# Fitting a minibinder against a bacterial CASTOR ACT domain-containing protein

An exposed β-strand edge poses two chemical problems at once: its backbone needs hydrogen-bonding partners, and the nonpolar side chains around it need cover. On this bacterial CASTOR ACT domain-containing protein, such an edge lies beside a helix and phenylalanine-bearing loops, and the binder is a 67-residue miniprotein. All structures here are computed, as is every judgment that a mutation strengthens, weakens or preserves binding.

Target: MPLMNEISPALRKTINSSPFVLHPQRYTILQVQKCSNPQPHFLVTHEAEEVTVITTEKQRGLLQSDILQEQAWFQLIEFKMSTPFETPGFLAAIASKLASRHLNILLVSTFSKDWLLLKEENLEAGLSGLHELGFQAVSS

Starting binder: SPFAVRDREIELRDGSAVRFPLDPAGPVQVIIDLSGARSDEAARAFVRRVLRRFGIDPDSVRIELAS

The two are predicted to dock like this:
């Protein structure tokens, strides 16, 4: 299995200093015709013919009349990054582990953080994979 | 690494993010949020940095701005 390169000392240190938060809300991924107020939503992306919104079950109602397609439901995991944001292989380790368990995932990189969306039915398997890599959960 | 280094193109659309499968047939999708980038050059640098975190040589990827 080509995913199991040894974790370097630098990557091990980054994992040990990057605990994760499991957000309690259920998330949905929407394709919408428009989104005029991005503030309540986790992520809004604009592409030429469509807008993708990732948001909570509660905030979904703000977009209901504009929804074109929807994939629901997900749990959001936030990695609380340490300062060495550029450590090579951080996302590869997460992606490799969860892909080896046949979990469909979405990894999101914002400027300062990495985020993971897991289908809610896959949450326990996903958390098990993260703990096996050495990540620790913390409260928000 | 479970992901082979390969030639691929990442199209920077006139928008706030790029989305791509990490492996064309694989279960991992990636979004890189570019809304914080102040220029095309900053956006490209950020994409390259994220690629390194995936163990992908950024020079193996062609990053283009869509018009």
């Amino acid at each position: 299995m080509p995913l199991m390169n040894e974790i370097s000392p630098a990557l091990r240190k980054t994992i040990n200093s990057s605990p994760f938060v499991l957000h309690p809300q259920r998330y949905t991924i929407l394709q919408v015709q428009k989104c005029s107020n991005p503030q309540p939503h986790f992520l809004v992306t604009h592409e030429a013919e469509e807008v993708t919104v990732i948001t909570t079950e509660k905030q979904r109602g703000l977009l209901q009349s504009d929804i074109l397609q929807e994939q629901a439901w997900f749990q959001l995991i936030e990695f609380k990054m340490s300062t060495p944001f550029e450590t090579p292989g951080f996302l590869a380790a997460i992606a490799s582990k969860l892909a080896s368990r046949h979990l469909n995932i979405l990894l999101v990189s914002t400027f300062s953080k990495d985020w993971l969306l897991l289908k809610e039915e896959n949450l326990e398997a996903g958390l098990s994979g993260l703990h096996e890599l050495g990540f620790q959960a913390v409260s928000s | 690494s479970p992901f082979a280094v390969r030639d691929r193109e990442i199209e920077l659309r006139d928008g706030s993010a790029v989305r791509f499968p990490l492996d064309p047939a694989g279960p991992v999708q990636v979004i890189i949020d570019l809304s914080g980038a102040r220029s095309d050059e900053a956006a490209r640098a950020f994409v390259r940095r994220v690629l390194r975190r995936f163990g992908i040589d950024p020079d193996s990827v062609r990053i283009e701005l869509a018009s």

Initially, the binder's third strand pairs through Gln29, Ile31 and Asp33 with target Ile105, Leu107 and Ser109. The binder's helix lays Phe46, Val50, Arg53 and Phe54 alongside. Each variant is compared with its parent, the leading design at that point.

## 1. Arg13→Trp and Ile31→Val

With Arg13→Trp and Ile31→Val, the modelled interface deteriorates. Trp13 leans on target Glu47 and Ala48, which arginine only grazed. Val31 keeps isoleucine's backbone bonds and its contacts with target Leu43, Leu106 and Val108. Being a carbon shorter, it may fill that nonpolar patch less well, but the contacts show no clear cause. The parent stays.

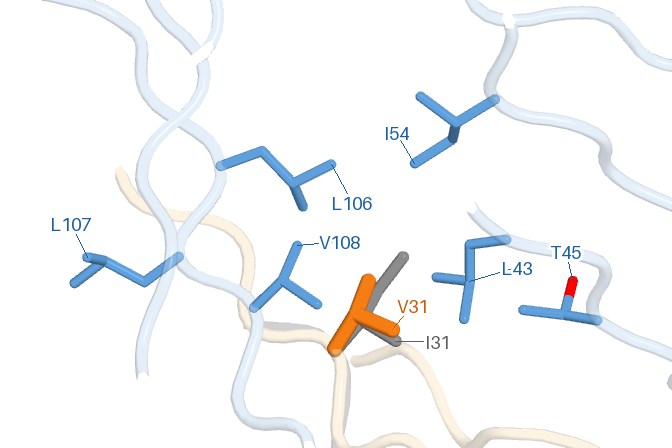
Ile31→Val near target Leu43, Leu106 and Val108, with the old side chain gray, the new one orange and target residues blue. These views use one predicted model apiece and draw its polar contacts as dashes; a bond that most other predictions lack is treated as absent in the text.

## 2. Pro2→Trp, Phe46→Met, Arg53→Tyr and Phe54→Val

Combining Pro2→Trp, Phe46→Met, Arg53→Tyr and Phe54→Val gives a far poorer predicted binder, with no reliable placement, and is dropped. Pro2 was peripheral, but Phe46 met target Phe85 and Phe111, Arg53 formed a salt bridge with target Asp114, and Phe54 covered target Leu91 and Leu107. Tyrosine lacks the charge and valine the reach, so there are several plausible causes.

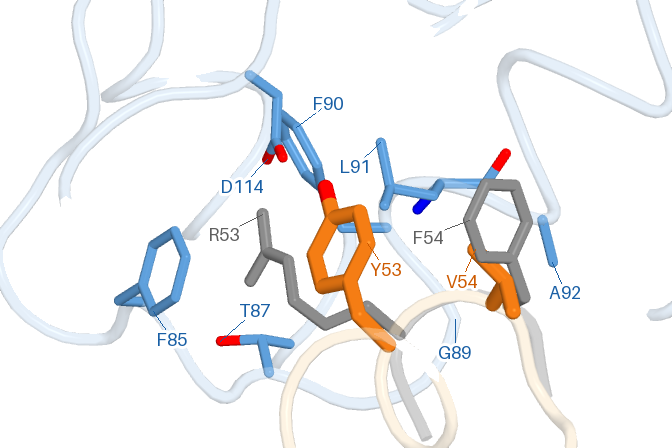
Arg53→Tyr and Phe54→Val near target Phe85, Leu91 and Asp114, with the variant laid onto the parent's pose.

## 3. Phe3→Lys, Arg13→Tyr, Asp33→Asn and Arg52→Lys

The variant carrying Phe3→Lys, Arg13→Tyr, Asp33→Asn and Arg52→Lys is expected to be a much weaker binder and is discarded. It cannot be docked with confidence. Asp33 and Arg52 made their hydrogen bonds through backbone, which the replacements retain, and Arg13 contributed little contact. One suspect is Lys3, which puts a charge where a ring covered target Ala95 and Ser96.

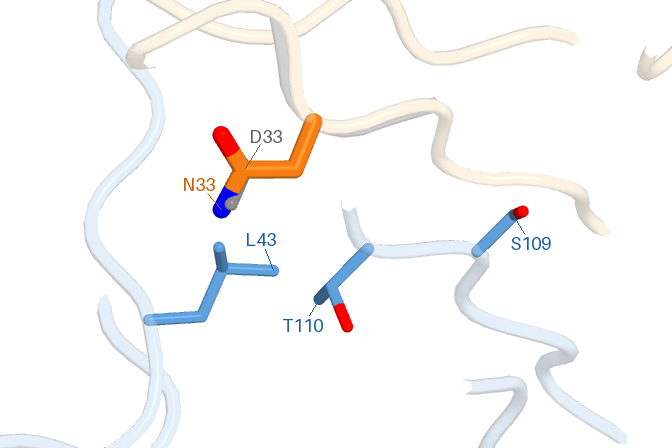
Asp33→Asn beside target Leu43, Ser109 and Thr110.

## 4. Arg6→Pro, Leu12→Ile, Ala42→Glu and Phe46→His

The modelled interface improves with Arg6→Pro, Leu12→Ile, Ala42→Glu and Phe46→His, and all four enter the parent. Glu42 reaches target Phe111, which alanine did not, presumably using its methylene groups. Binder His46 keeps a ring against target Phe85 and Phe111 while giving up contact with Ser109 and Thr110. Positions 6 and 12 make no steady contact before or after, though credit cannot be divided.

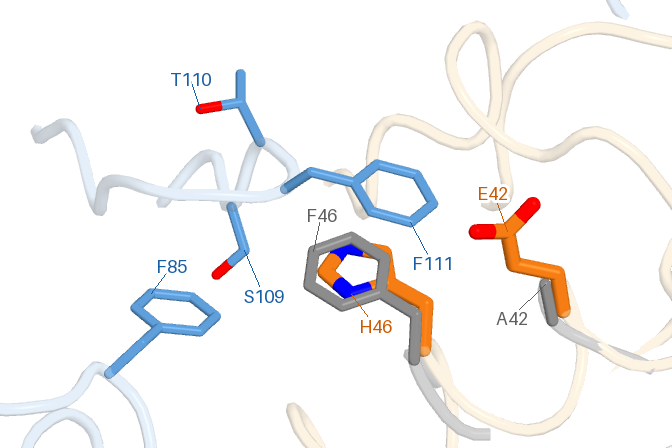
Phe46→His and Ala42→Glu near target Phe85 and Phe111.

## 5. Asp14→Arg, Ser16→Arg, Arg19→Pro and Pro27→Ala

Asp14→Arg, Ser16→Arg, Arg19→Pro and Pro27→Ala together make a much poorer predicted binder, so the parent stands. Pro19 forfeits arginine's salt bridges to target Glu47 and Glu50, and may also disturb its own strand. Arg16 loses serine's hydrogen bonds to target His46, and position 14 loses its faint contact. Ala27 keeps the backbone bond to target Ile105 but leaves Ala99 and Asn104.

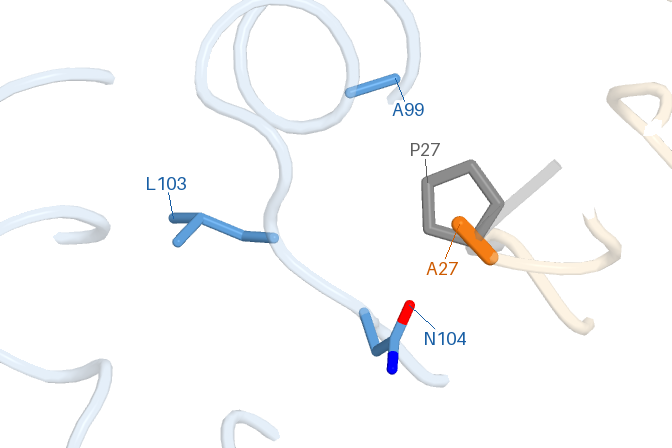
Pro27→Ala near target Ala99, Leu103 and Asn104.

## 6. Arg13→Lys and Leu34→Ala

After Arg13→Lys and Leu34→Ala, the modelled interface deteriorates sharply, and neither is kept. Lys13 only brushes target Ala48, where arginine now rested, and Ala34 loses a marginal contact with target Phe111. Binder Arg19 also loses its salt bridges and Ser16 a backbone bond. These small edits may therefore shift the neighboring structure.

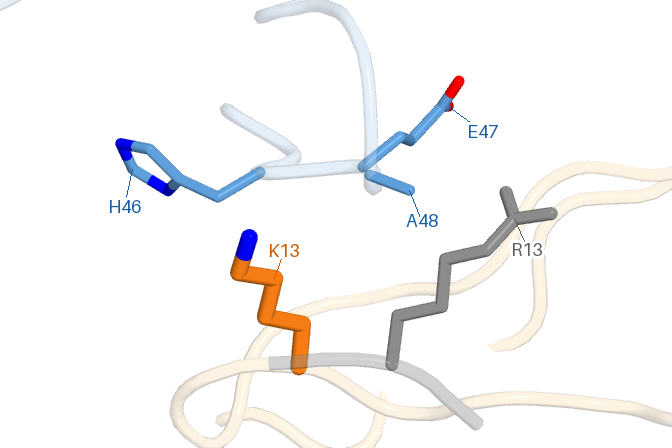
Arg13→Lys beside target His46, Glu47 and Ala48.

## 7. Arg19→Lys and Ile32→Leu

Arg19→Lys with Ile32→Leu is expected to be a far weaker binder and goes no further. Lysine preserves the salt bridges to target Glu47 and Glu50 but loses the hydrogen bond to Thr52. Leu32, like isoleucine, hardly meets target Ser109, yet binder Ile31 loses target Val108 and Glu42 loses Phe111. Leucine might repack the binder's core, although the contacts do not establish this.

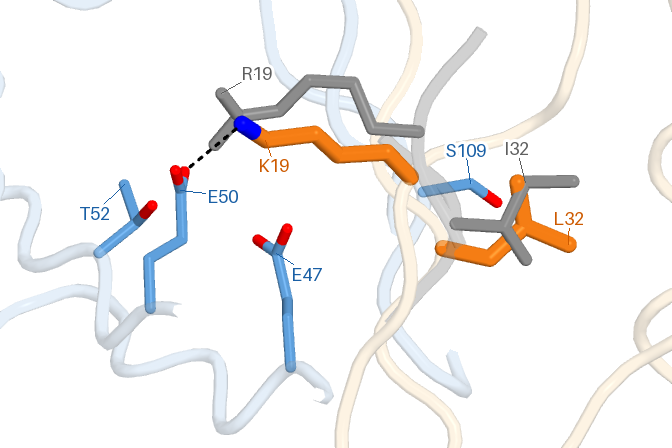
Arg19→Lys and Ile32→Leu with target Glu47, Glu50, Thr52 and Ser109.

## 8. Pro2→Phe, Ile31→Ser, Arg53→Thr and Gly55→His

Pro2→Phe, Ile31→Ser, Arg53→Thr and Gly55→His yield a far poorer predicted binder with no dependable docking, and are set aside. Ser31 offers a small hydroxyl where isoleucine covered target Leu106 and Val108. Thr53 can neither reproduce arginine's long reach along target Phe85, Phe90 and Leu91 nor pair charges with Asp114. Either loss could matter, while Pro2 and Gly55 were only lightly engaged.

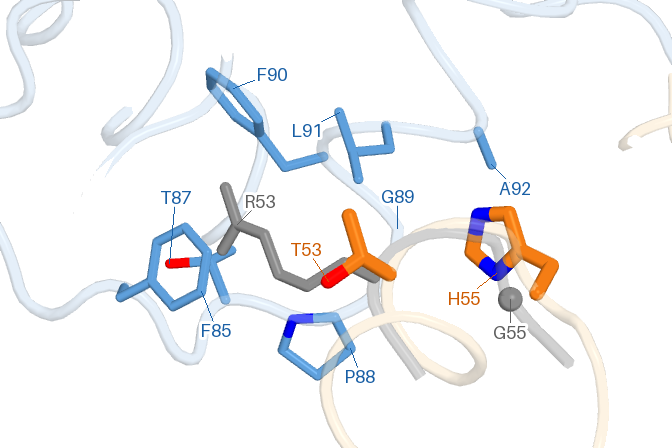
Arg53→Thr and Gly55→His near target Phe85, Gly89, Phe90 and Leu91, with the variant laid onto the parent's pose.

## 9. Ser16→Gly, Pro27→Asn, Ile32→Val and Ser60→Thr

With Ser16→Gly, Pro27→Asn, Ile32→Val and Ser60→Thr, the modelled interface holds about level, and the parent is retained. Gly16 lets go of target His46, and binder Arg19 loses its salt bridges. Asn27 keeps target Asn104 and Ile105 but not Ala99. Binder Val30 gains target Leu107, and binder His46 bonds to the Ser109 backbone, perhaps compensating. Positions 32 and 60 still offer little or no contact.

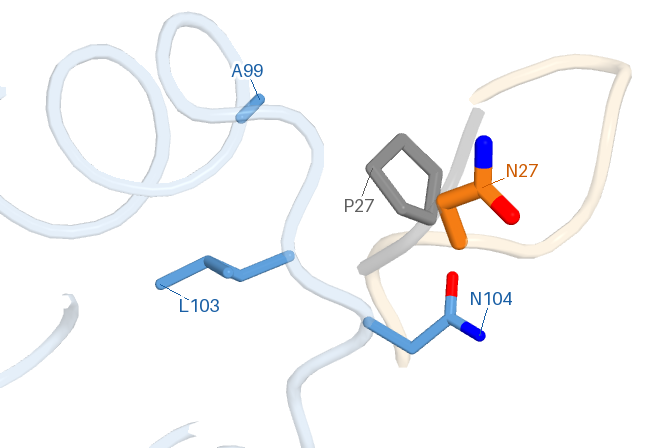
Pro27→Asn near target Ala99, Leu103 and Asn104.

## 10. Ala37→Ser and Val50→Leu

The pair Ala37→Ser and Val50→Leu is expected to bind far more weakly and is not adopted. Its position on the target is uncertain. In the parent, Ala37 rests on target Phe111 and Val50 on Ser109. Serine brings polarity to an aromatic surface, while leucine may be too long for the space over the strand.

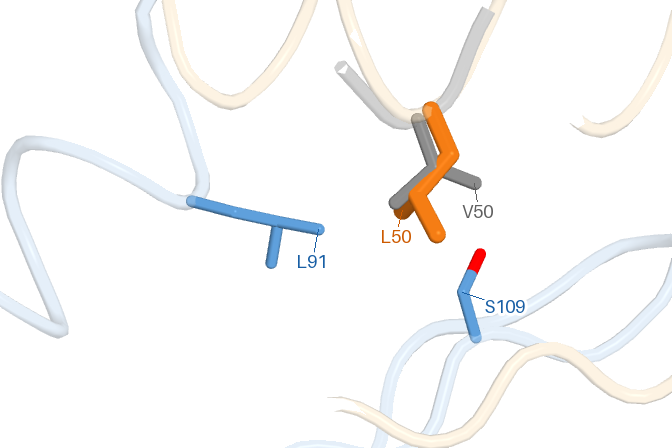
Val50→Leu near target Leu91 and Ser109.

## 11. Arg13→Phe and Val50→Leu

Arg13→Phe with Val50→Leu is a much poorer predicted binder, again without a trustworthy placement, and the parent remains. Phe13 replaces the arginine lying against target Ala48. Leu50 is common to this variant and the previous one, making crowding near target Ser109 the simplest inference, although it is never tested alone.

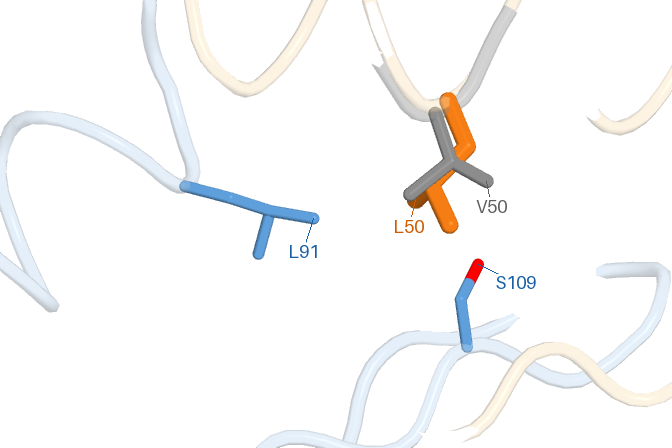
Val50→Leu with target Ser109 and Leu91 alongside.

## 12. Pro27→Asn and Gln29→Glu

Pro27→Asn and Gln29→Glu produce a better predicted binder, which becomes the parent. Both positions keep their backbone bonds to the target strand, though position 27 loses side-chain contact with target Ala99 and Asn104. As in variant 9, binder Val30 gains target Leu107 and binder His46 bonds to Ser109, suggesting that removing proline lets the strand settle differently. Glu29 forms no new salt bridge, and those of binder Arg19 disappear, so they seem dispensable.

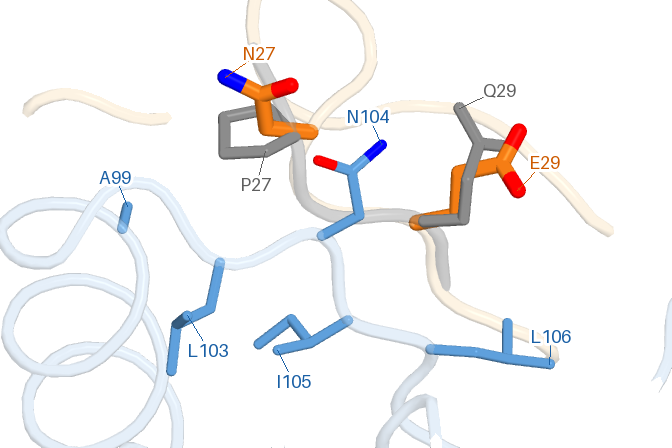
Pro27→Asn and Gln29→Glu near target Asn104, Ile105 and Leu106.

## 13. Glu42→Leu and Phe54→Trp

On introducing Glu42→Leu and Phe54→Trp, the modelled interface deteriorates markedly, and both are rejected. Leu42, although more hydrophobic, loses target Phe111. Trp54 keeps target Leu91 and Leu107 and adds Ala92 and Ala95, but binder Phe3 loses Ala92 and Val30 loses Leu107. The larger indole may gain its contacts by displacing its neighbors.

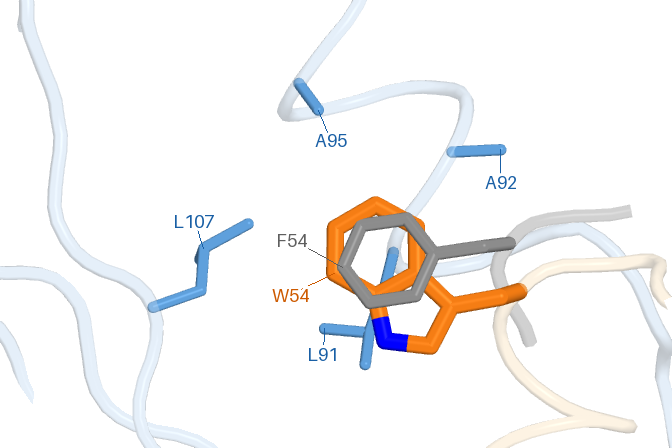
Phe54→Trp among target Leu91, Ala92, Ala95 and Leu107.

## 14. Asp33→Val and Gly55→Ala

The variant with Asp33→Val and Gly55→Ala is expected to be a stronger binder and takes over as parent. Val33 keeps the backbone bond to target Ser109 and the contacts with Leu43 and Thr110, and now also packs against Ser109. A β-branched, nonpolar residue suits a strand and plausibly avoids the cost of burying a carboxylate beside leucine. Ala55, like glycine, only skims target Gly89 and Ala92, but may contribute too.

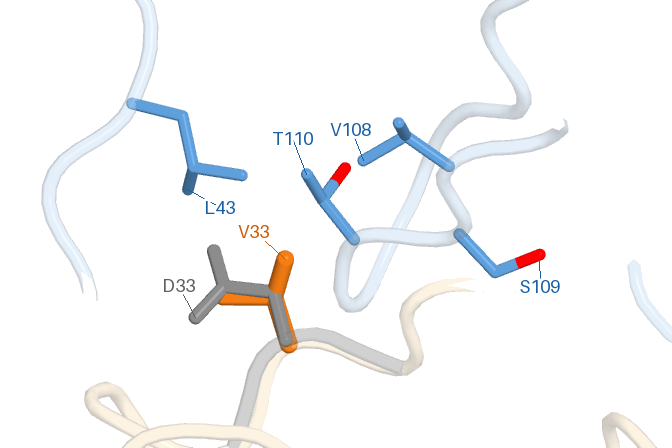
Asp33→Val against target Leu43, Val108, Ser109 and Thr110.

## 15. Phe3→Met and Ser16→Ala

Phe3→Met plus Ser16→Ala makes a far poorer predicted binder, leaving the parent in place. Met3 has no steady contact where phenylalanine covered target Ala92, Ala95 and Ser96. Ala16 loses the hydrogen bond to target His46. Since Gly16 was tolerated in variant 9, the missing ring is the likelier cause, and it was also missing in variant 3.

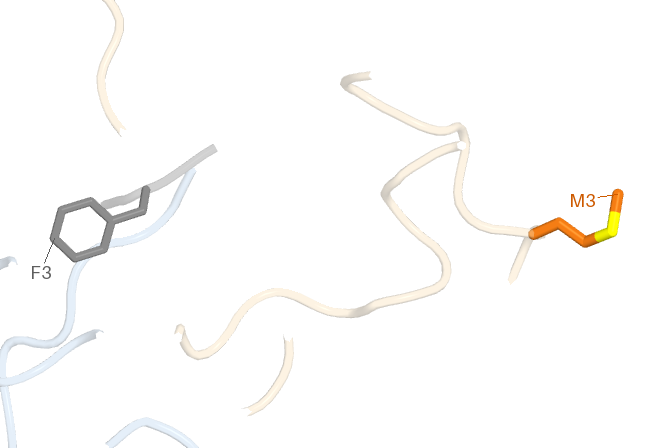
Phe3→Met with the parent laid onto the new pose, where no target residue is close enough to draw.

## 16. Ile12→Leu and Asn27→Pro

Ile12→Leu and Asn27→Pro restore starting residues, and the modelled interface deteriorates, so neither is carried forward. Position 12 remains without steady contact. Pro27 regains target Ala99, but binder Val30 loses Leu107. This fits the idea that the seating of the strand matters more than proline's local contact, though an internal effect of Leu12 remains possible.

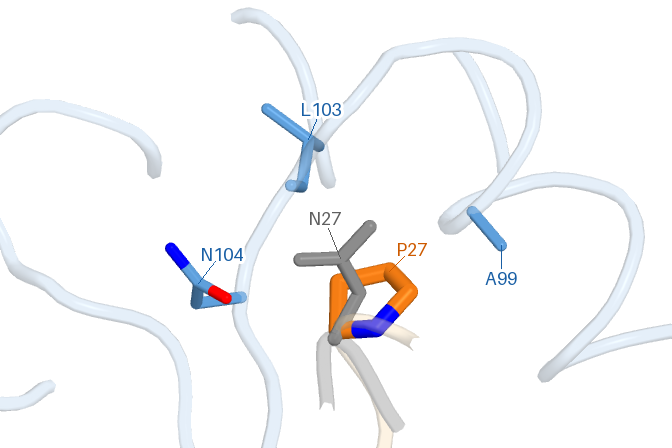
Asn27→Pro near target Ala99, Leu103 and Asn104.

## The resulting design

The best design is variant 14, a far better predicted binder than the start, with a confidently modelled interface. It carries Arg6→Pro, Leu12→Ile, Pro27→Asn, Gln29→Glu, Asp33→Val, Ala42→Glu, Phe46→His and Gly55→Ala.

Final binder: SPFAVPDREIEIRDGSAVRFPLDPAGNVEVIIVLSGARSDEEARAHVRRVLRRFAIDPDSVRIELAS

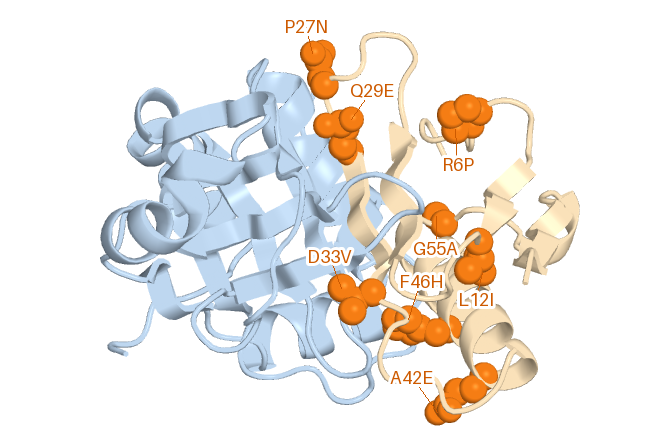
The final complex, with the target pale blue, the binder pale orange and side chains that differ from the start as orange spheres.

## What this target wants

The predictions favor a binder strand, positions 27 to 33, that pairs with target Ile105, Leu107 and Ser109. They prefer Asn27 to proline, accept Glu29, and favor β-branched, nonpolar side chains at Val30, Ile31 and Val33 over the target's Leu43, Leu106, Leu107 and Val108.

On the binder's helix, they favor Glu42 and His46 beside target Phe111, a compact Val50 over Ser109, and Phe54 on Leu91 and Leu107. Arg53 supplies both length against target Phe85, Phe90 and Leu91 and a charge for Asp114. Binder Phe3 provides a ring to cover the target helix at Ala92, Ala95 and Ser96.

Because mutations always came in groups, each preference is an inference. The models argue against enlarging positions 50 or 54, shrinking 31 or 54, and replacing Arg53 or Phe3. Even conservative changes around Arg13, Arg19 and Ile32 warrant care, and extra contacts alone are no sign of a stronger predicted binder.